# Fitting a helical minibinder to an XkdN-like protein

The site on this XkdN-like protein from Bacillales mixes nonpolar helical surface with charged side chains and a strongly acidic loop. A binder has to cover the nonpolar parts without stripping water from charges that it cannot pair. The starting point is a helical minibinder of 94 residues.

Target sequence: MAVTDTRQSAVLHALLSIDSKPQRDIPMKRLGVDFQIQALDGKTINRIQEQCTHYTGKGPKREKVLDEEQFGALVIQKACLIPDWTAKELIEKYGTPTEAILGLLLAGEIAKLSTEILEISGFDSDDEEIKN

Starting binder: SGGKKETEEEREERLRRILLLRFLFSNPQILGDVKMARKTARKIIRALRQLAYNSEEDREYAKRQIKEVREKHKEFLKREAKLRAATGGKPRNN

Predicted structure:
Amino acid sequence: MAVTDTRQSAVLHALLSIDSKPQRDIPMKRLGVDFQIQALDGKTINRIQEQCTHYTGKGPKREKVLDEEQFGALVIQKACLIPDWTAKELIEKYGTPTEAILGLLLAGEIAKLSTEILEISGFDSDDEEIKN
Amino acid sequence: SGGKKETEEEREERLRRILLLRFLFSNPQILGDVKMARKTARKIIRALRQLAYNSEEDREYAKRQIKEVREKHKEFLKREAKLRAATGGKPRNN
């Protein structure tokens, strides 16, 4: 038996698994329901970040800043499987998914959800916490 | 910590990481944990110091951002100390 091919096959199956993105149920205590989120790939996070990054101020001391409110809302829109923020009822009332998120969730809830999404997406999950 | 100039791609990745770490540092849940807030602030400052080797513009940006992170961390610690004094180290006041 060619044992060396077994490791490559296992890695390929893991990479090609039908459930390739982690998912998590997040209890929303105030709302009495669970949301379901999934991980975002790095390209999606980078794209959202670019959409929300701008300069503030003028001249040589202008600063590149992240619009944190919009970033959190867009991360939730893209990662949230339940609820579906594009649902017709939400769009009719709020116009856009991000406006629905910002209008319906508390700032702390948005921070919690976006943090959970970044965590399951692997942001800052270094294996270097201990160096020996 | 070798301070060295990064490629453009490395610089962009570092800046993206800095902005995301700052986003997490603004998370109330992180600010409510003294140990985690300190760890996150240190990560941000370390990344900013490396960014500072890339250009004069990045050095000035890093200086401003480090000052802001330290001020925010200091304000968080003052709030924590004030809360502990008001409760005598017990559960929150009524």

Every structure and every shift in binding described here is computed, not measured. Each mutant is made from the best design so far, called the parent, and all changes are in the binder.

## 1. F23L and N27L

Both changes lie in helix 1. Binder Phe23 sits among target Leu66, Glu68, Phe71, Gly72, Ser114 and Leu118, while binder Asn27 rests on target Ala111. With F23L and N27L introduced, predicted affinity falls sharply. No reliable pose emerges. Leucine may fill the ring's space poorly, but this pair cannot separate the two changes.

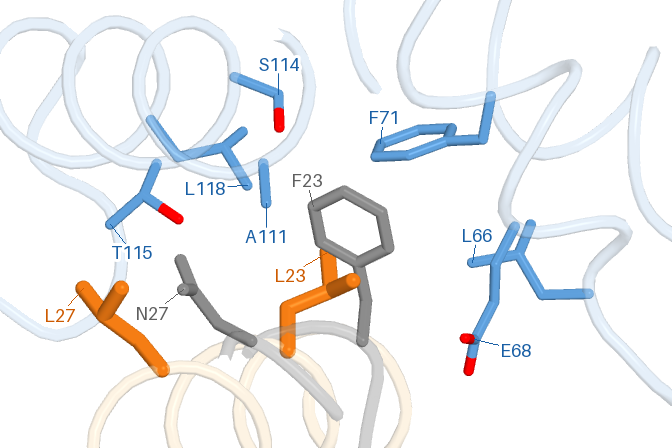
F23L and N27L laid onto the parent's pose, with old side chains gray, new ones orange and target residues, including Phe71, Ala111 and Leu118, blue. These views use one predicted model apiece and draw its polar contacts as dashes; the text goes by what most predictions agree on, which may be fewer bonds.

## 2. E71K

E71K reverses a charge in helix 3, where binder Glu71 has no lasting contact with the target. Predicted affinity is severely compromised. The mutant cannot be placed with confidence, and the contacts do not explain why.

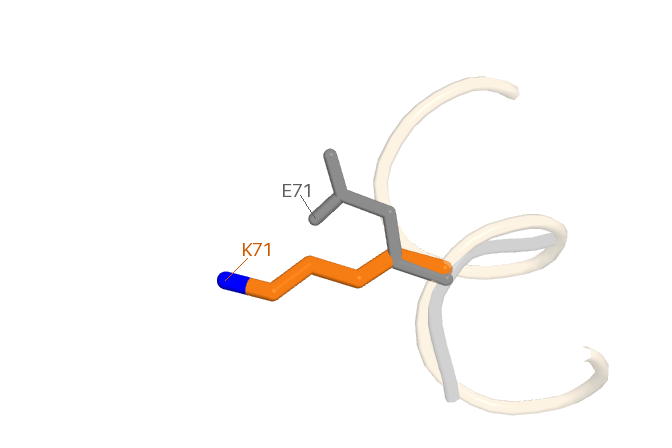
E71K laid onto the parent's pose, with no target residue near enough to draw.

## 3. R17M, F23E and Q65K

In helix 1, binder Arg17 lies against target Phe123 and pairs with target Asp124, and binder Phe23 occupies the pocket beside target Phe71. In helix 3, binder Gln65 hydrogen-bonds to target Glu63. The mutant is predicted to be a far worse binder than the parent. Its pose is uncertain. Burying a carboxylate in place of a phenyl ring is a plausible cost, although the other changes may contribute.

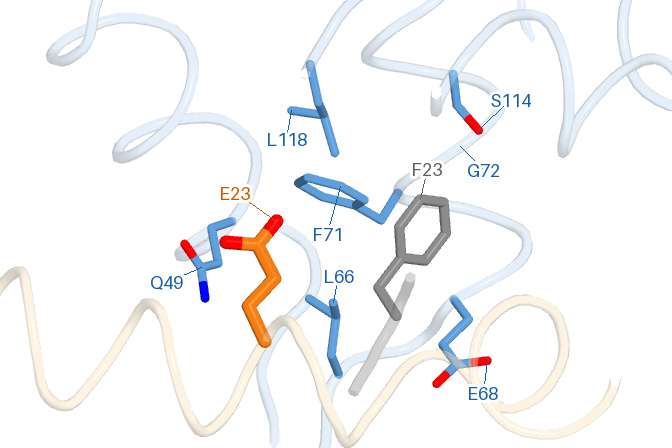
F23E laid onto the parent's pose among target Leu66, Glu68, Phe71 and Leu118.

## 4. L15I, R22K and Y61M

Binder Leu15, in helix 1, leans on target Lys64. Binder Arg22 in the same helix grazes target Glu68, and binder Tyr61 in helix 3 grazes target Lys64. If these changes are introduced, binding is expected to improve, and this mutant becomes the parent.

Binder Met61 now lies against target Glu63. Binder Ile15 only brushes target Lys64, which binder Leu19 takes up, while binder Lys22 remains marginal. A flexible methionine may fit along the target strand better than a rigid ring, but no change is tested alone.

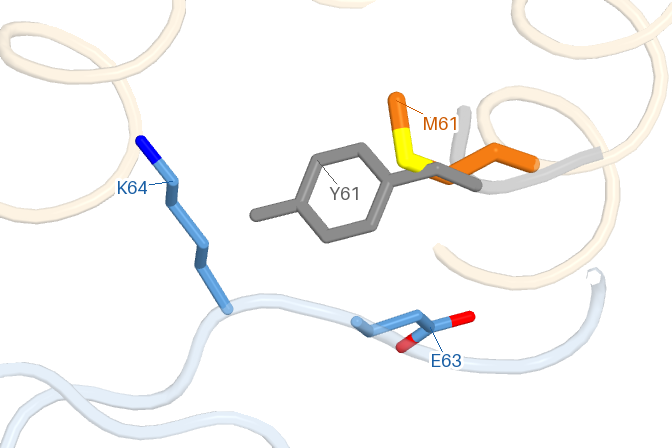
Y61M beside target Glu63 and Lys64.

## 5. R17Y and Q65H

In this parent, binder Arg17 forms a salt bridge with target Asp127, and binder Gln65 scarcely reaches target Glu63. Set against the parent, the mutant is a stronger predicted binder, and both changes are carried forward.

Binder His65 rests on target Glu63 and hydrogen-bonds to it, whereas binder Tyr17 only skims target Glu129. Further along helix 1, binder Leu24 meets target Leu118, binder Asn27 bonds to target Ser114, and binder Ile30 reaches target Ala111. The gain may come from the histidine, from better seating of helix 1, or from both.

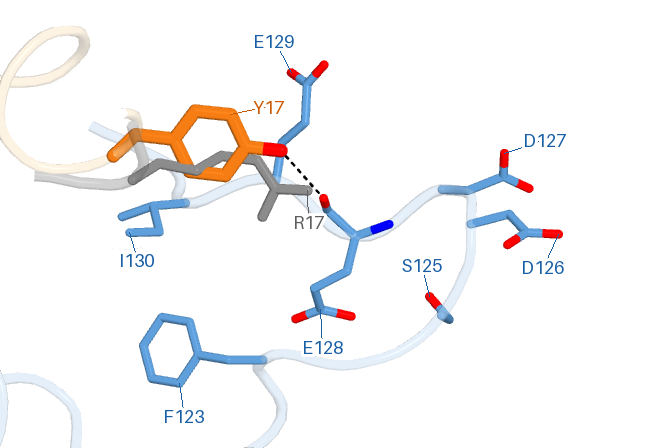
R17Y beside the target loop containing Phe123, Asp127 and Glu129.

## 6. I15L and F23S

Binder Ile15 now lies against target Lys64, and binder Phe23 contacts target Glu68, Phe71, Gly72, Ser114 and Leu118. Here I15L with F23S greatly lowers predicted binding. No dependable pose is found. Since I15L merely restores the starting residue, the likelier cause is serine, which is too small and polar to fill the pocket.

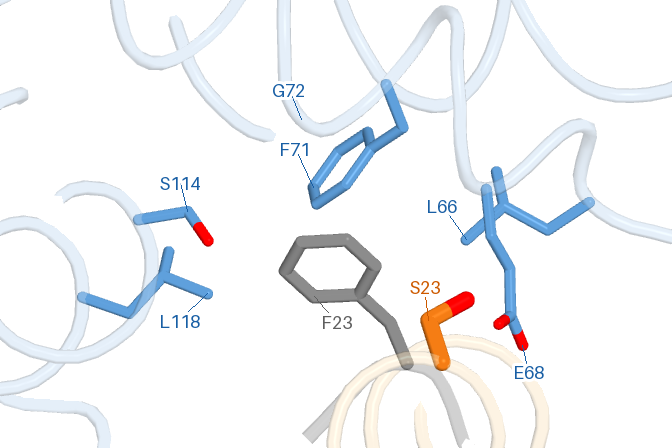
F23S laid onto the parent's pose near target Phe71, Gly72 and Leu118.

## 7. I15M and R64Y

Binder Ile15 touches target Lys64, and binder Arg64 in helix 3 forms a salt bridge with target Glu63. With both changes introduced, predicted affinity falls. Binder Met15 has no steady partner, binder Tyr64 hardly reaches target Glu63, and binder Met61 loses its hold on that glutamate. Removing the charge pair may loosen this edge, although I15M could share the blame.

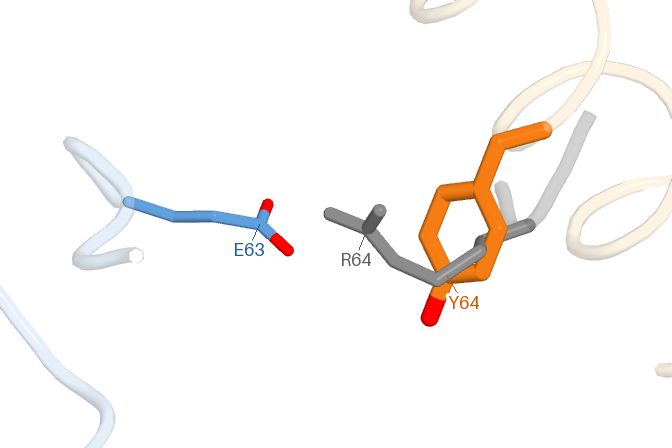
R64Y beside target Glu63.

## 8. F23L

This change alone replaces the binder ring that sits among target Glu68, Phe71, Gly72, Ser114 and Leu118. Predicted affinity is heavily compromised. The binder adopts a different pose, with its Leu23 against target Leu118 and Ser125. Hydrophobicity alone seems insufficient here, and the size and flat face of phenylalanine probably hold the helix in register.

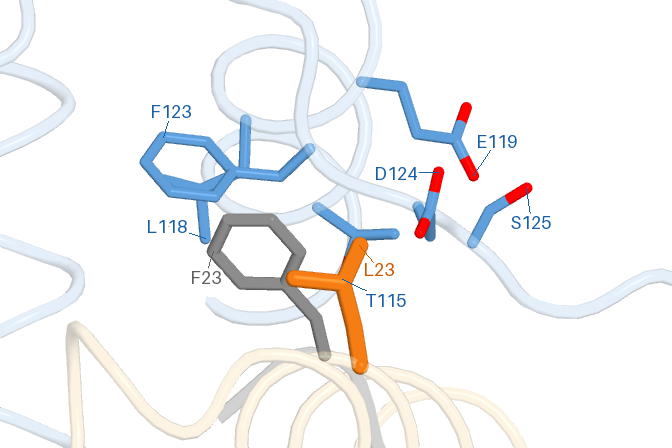
F23L near target Leu118, Phe123 and Ser125, with the parent laid onto the mutant's pose.

## 9. E13K, L20I and K43Y

In helix 1, binder Glu13 brushes target Lys131, and binder Leu20 lies against target Phe71 and Phe123. In helix 2, binder Lys43 hydrogen-bonds to the backbone of target Ser125. The mutant is modelled as a much worse binder than the parent.

Binder Ile20 keeps target Phe123 but trades Phe71 for Gln49, binder Tyr43 rests on target Ile130, and binder Lys13 finds no partner. Binder Ile30 and Leu31 lose target Ala111 and Gly108, respectively. Branching near the backbone at position 20, or loss of the lysine's bond, may unseat helix 1.

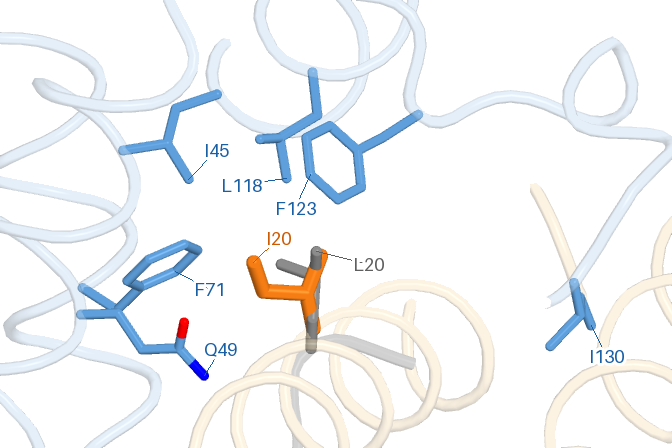
L20I among target Gln49, Phe71 and Phe123.

## 10. E13L, R16V and Y17K

Binder Arg16, in helix 1, lies along target Gln49 and shares a backbone hydrogen bond with it. Binder Glu13 and Tyr17 lightly touch target Lys131 and Glu129, respectively. If these changes are introduced, binding is expected to weaken greatly. The pose is unresolved. Valine is shorter than arginine and less suited to a helix, but its share of the loss is unknown.

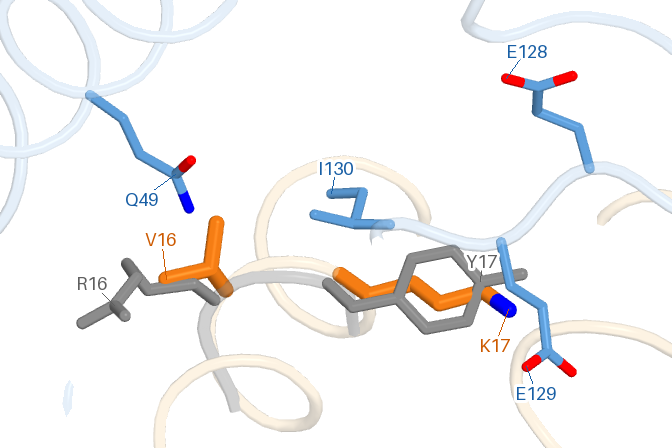
Y17K and R16V laid onto the parent's pose near target Gln49 and Glu129.

## 11. R46Q

Binder Arg46 sits in helix 2 without a persistent target contact. Set against the parent, R46Q is a far weaker predicted binder. The glutamine has no steady contact either, yet the pose shifts. Binder Ser26 loses its hydrogen bond to target Glu68, and binder Asn27 loses those to target Ala111 and Ser114. Direct contacts at position 46 cannot explain this, though weaker long-range attraction to the acidic loop might.

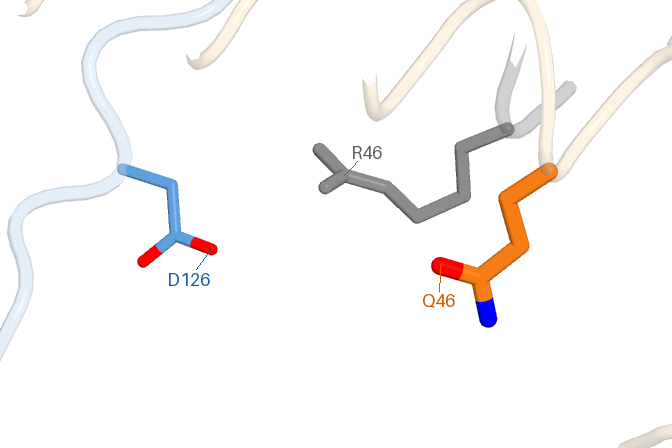
R46Q with target Asp126.

## 12. L19Y, S26H and N27R

Along helix 1, binder Leu19 leans on target Lys64, and binder Ser26 hydrogen-bonds to target Glu68. Binder Asn27 bonds to target Ser114, Thr115 and the Ala111 backbone. Here the changes sharply lower predicted binding. No trustworthy pose results. Each new side chain is larger, so crowding of closely spaced hydrogen bonds is a reasonable guess.

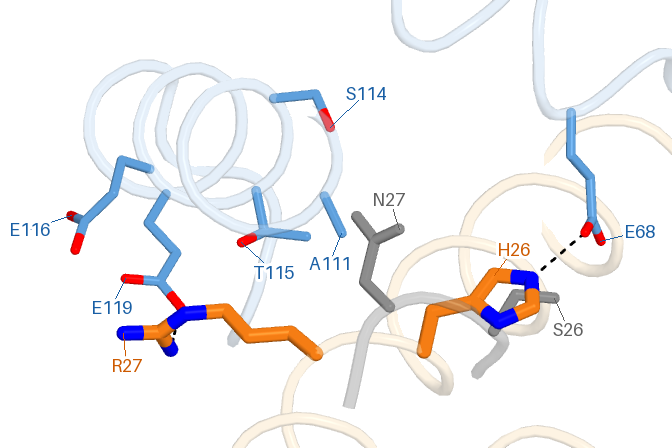
N27R and S26H near target Glu68, Ala111, Ser114 and Thr115.

## 13. R16Q, L19E and L24I

Binder Arg16, Leu19 and Leu24 rest on target Gln49, Lys64 and Leu118, respectively. With these changes introduced, computed affinity drops steeply. The binder sits differently, with its Gln16 on target Gly108, its Glu19 bonded to the backbone of target Ile130, and its Ile24 on target Leu66. Adding charge and altering shape on the nonpolar face of helix 1 may disfavor the original fit.

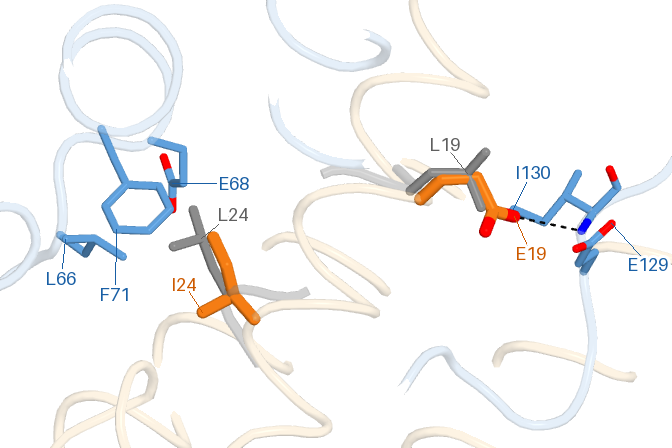
L19E and L24I near target Leu66 and Ile130, with the parent laid onto the mutant's pose.

## 14. P28F

Binder Pro28 lies late in helix 1 and has no stable contact with the target. Predicted affinity for P28F is improved, and this mutant becomes the parent.

Binder Phe28 covers target Thr115, which binder Leu24 now also touches and binder Met36 leaves. Binder Phe23 gains a backbone hydrogen bond with target Glu68. The ring probably buries more surface, and replacing proline restores a backbone NH that may steady the helix.

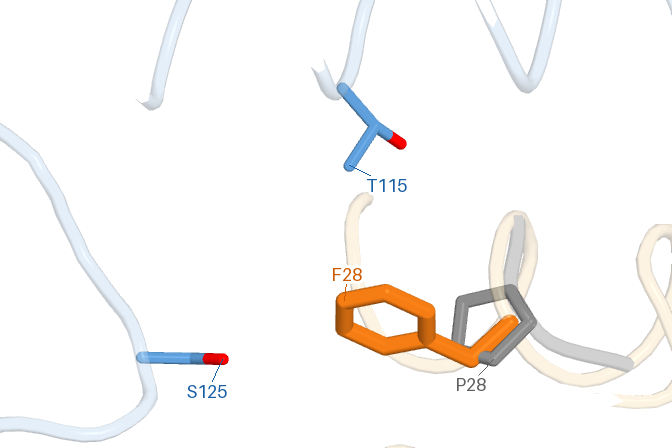
P28F with target Thr115 and Ser125.

## 15. R16D, L19F and L24P

Binder Arg16 contacts target Gln49, binder Leu19 now touches target Leu66, and binder Leu24 spans target Thr115, Leu118 and Phe123. The mutant is predicted to be a worse binder than the parent.

Binder Asp16 keeps the backbone bond and pairs with target Lys64, which binder Phe19 also touches. Binder Tyr17 gains a hydrogen bond to target Asp124. However, binder Pro24 only grazes target Phe123, binder Phe23 loses its backbone bond, and binder Lys43 no longer rests on target Ser125. Lost nonpolar contact and helix strain from proline may outweigh the polar gains.

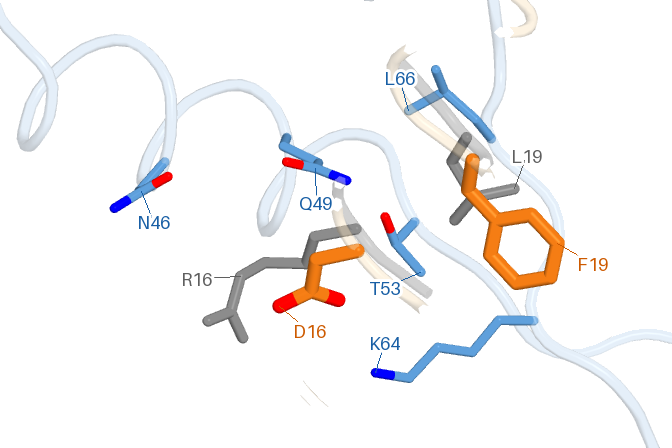
L19F and R16D near target Gln49, Lys64 and Leu66.

## 16. S1M, L19R and N27L

Binder Ser1, in the terminal loop, has no steady partner, and binder Leu19 rests on target Leu66. Binder Asn27 hydrogen-bonds to target Ala111, Ser114 and Thr115. If these changes are introduced, binding is expected to weaken markedly. No convincing pose remains. Leucine cannot replace the amide's hydrogen bonds, and arginine puts charge at a nonpolar contact, so either could be responsible.

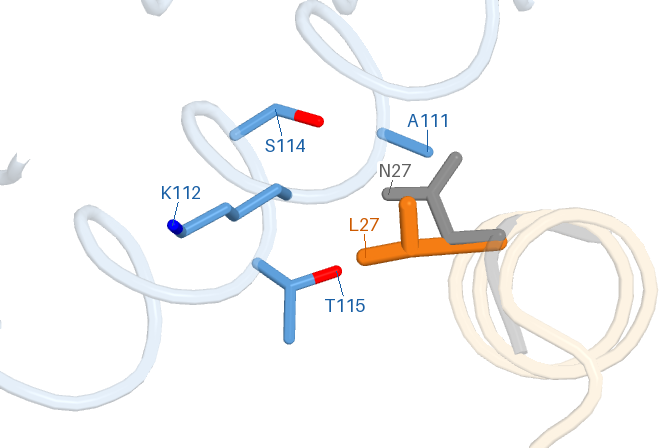
N27L laid onto the parent's pose near target Ala111, Ser114 and Thr115.

## The resulting design and what the target wants

The best design is mutant 14, which carries L15I, R17Y, R22K, P28F, Y61M and Q65H. It is predicted to bind far better than the start, and its interface is modelled with confidence.

Final binder: SGGKKETEEEREERIRYILLLKFLFSNFQILGDVKMARKTARKIIRALRQLAYNSEEDREMAKRHIKEVREKHKEFLKREAKLRAATGGKPRNN

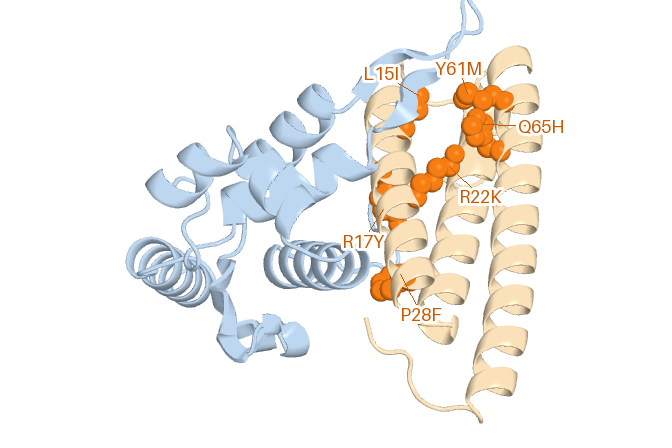
The final complex, with the target pale blue, the binder pale orange and side chains that differ from the start as orange spheres.

The predictions favor an interface carried by binder helix 1, with phenylalanine at position 23 in the pocket around target Phe71 and Leu118 and another at 28 over target Thr115. Single changes support both. Less directly, they favor binder leucines at 19, 20, 21 and 24 across target Leu66, Phe71, Leu118 and Phe123, with binder Tyr17 also on Phe123 and binder Ile30 and Leu31 around target Ala111.

Compact polar side chains appear best at binder positions 26 and 27, where serine bonds to target Glu68 and asparagine to target Ala111, Ser114 and Thr115. On the flanks, the favored design surrounds target Glu63 with binder Met61, Arg64 and His65, and presents binder Lys39 and Lys43 to target Asp126 and Ser125.

The predictions argue against smaller or charged residues at binder position 23. On evidence from combined changes only, they also disfavor charge at 19, isoleucine at 20 or 24, proline at 24 and bulk at 26 or 27. Binder Arg46 and Glu71 are worth keeping: neither holds a steady target contact, yet R46Q and E71K each cause a large predicted loss.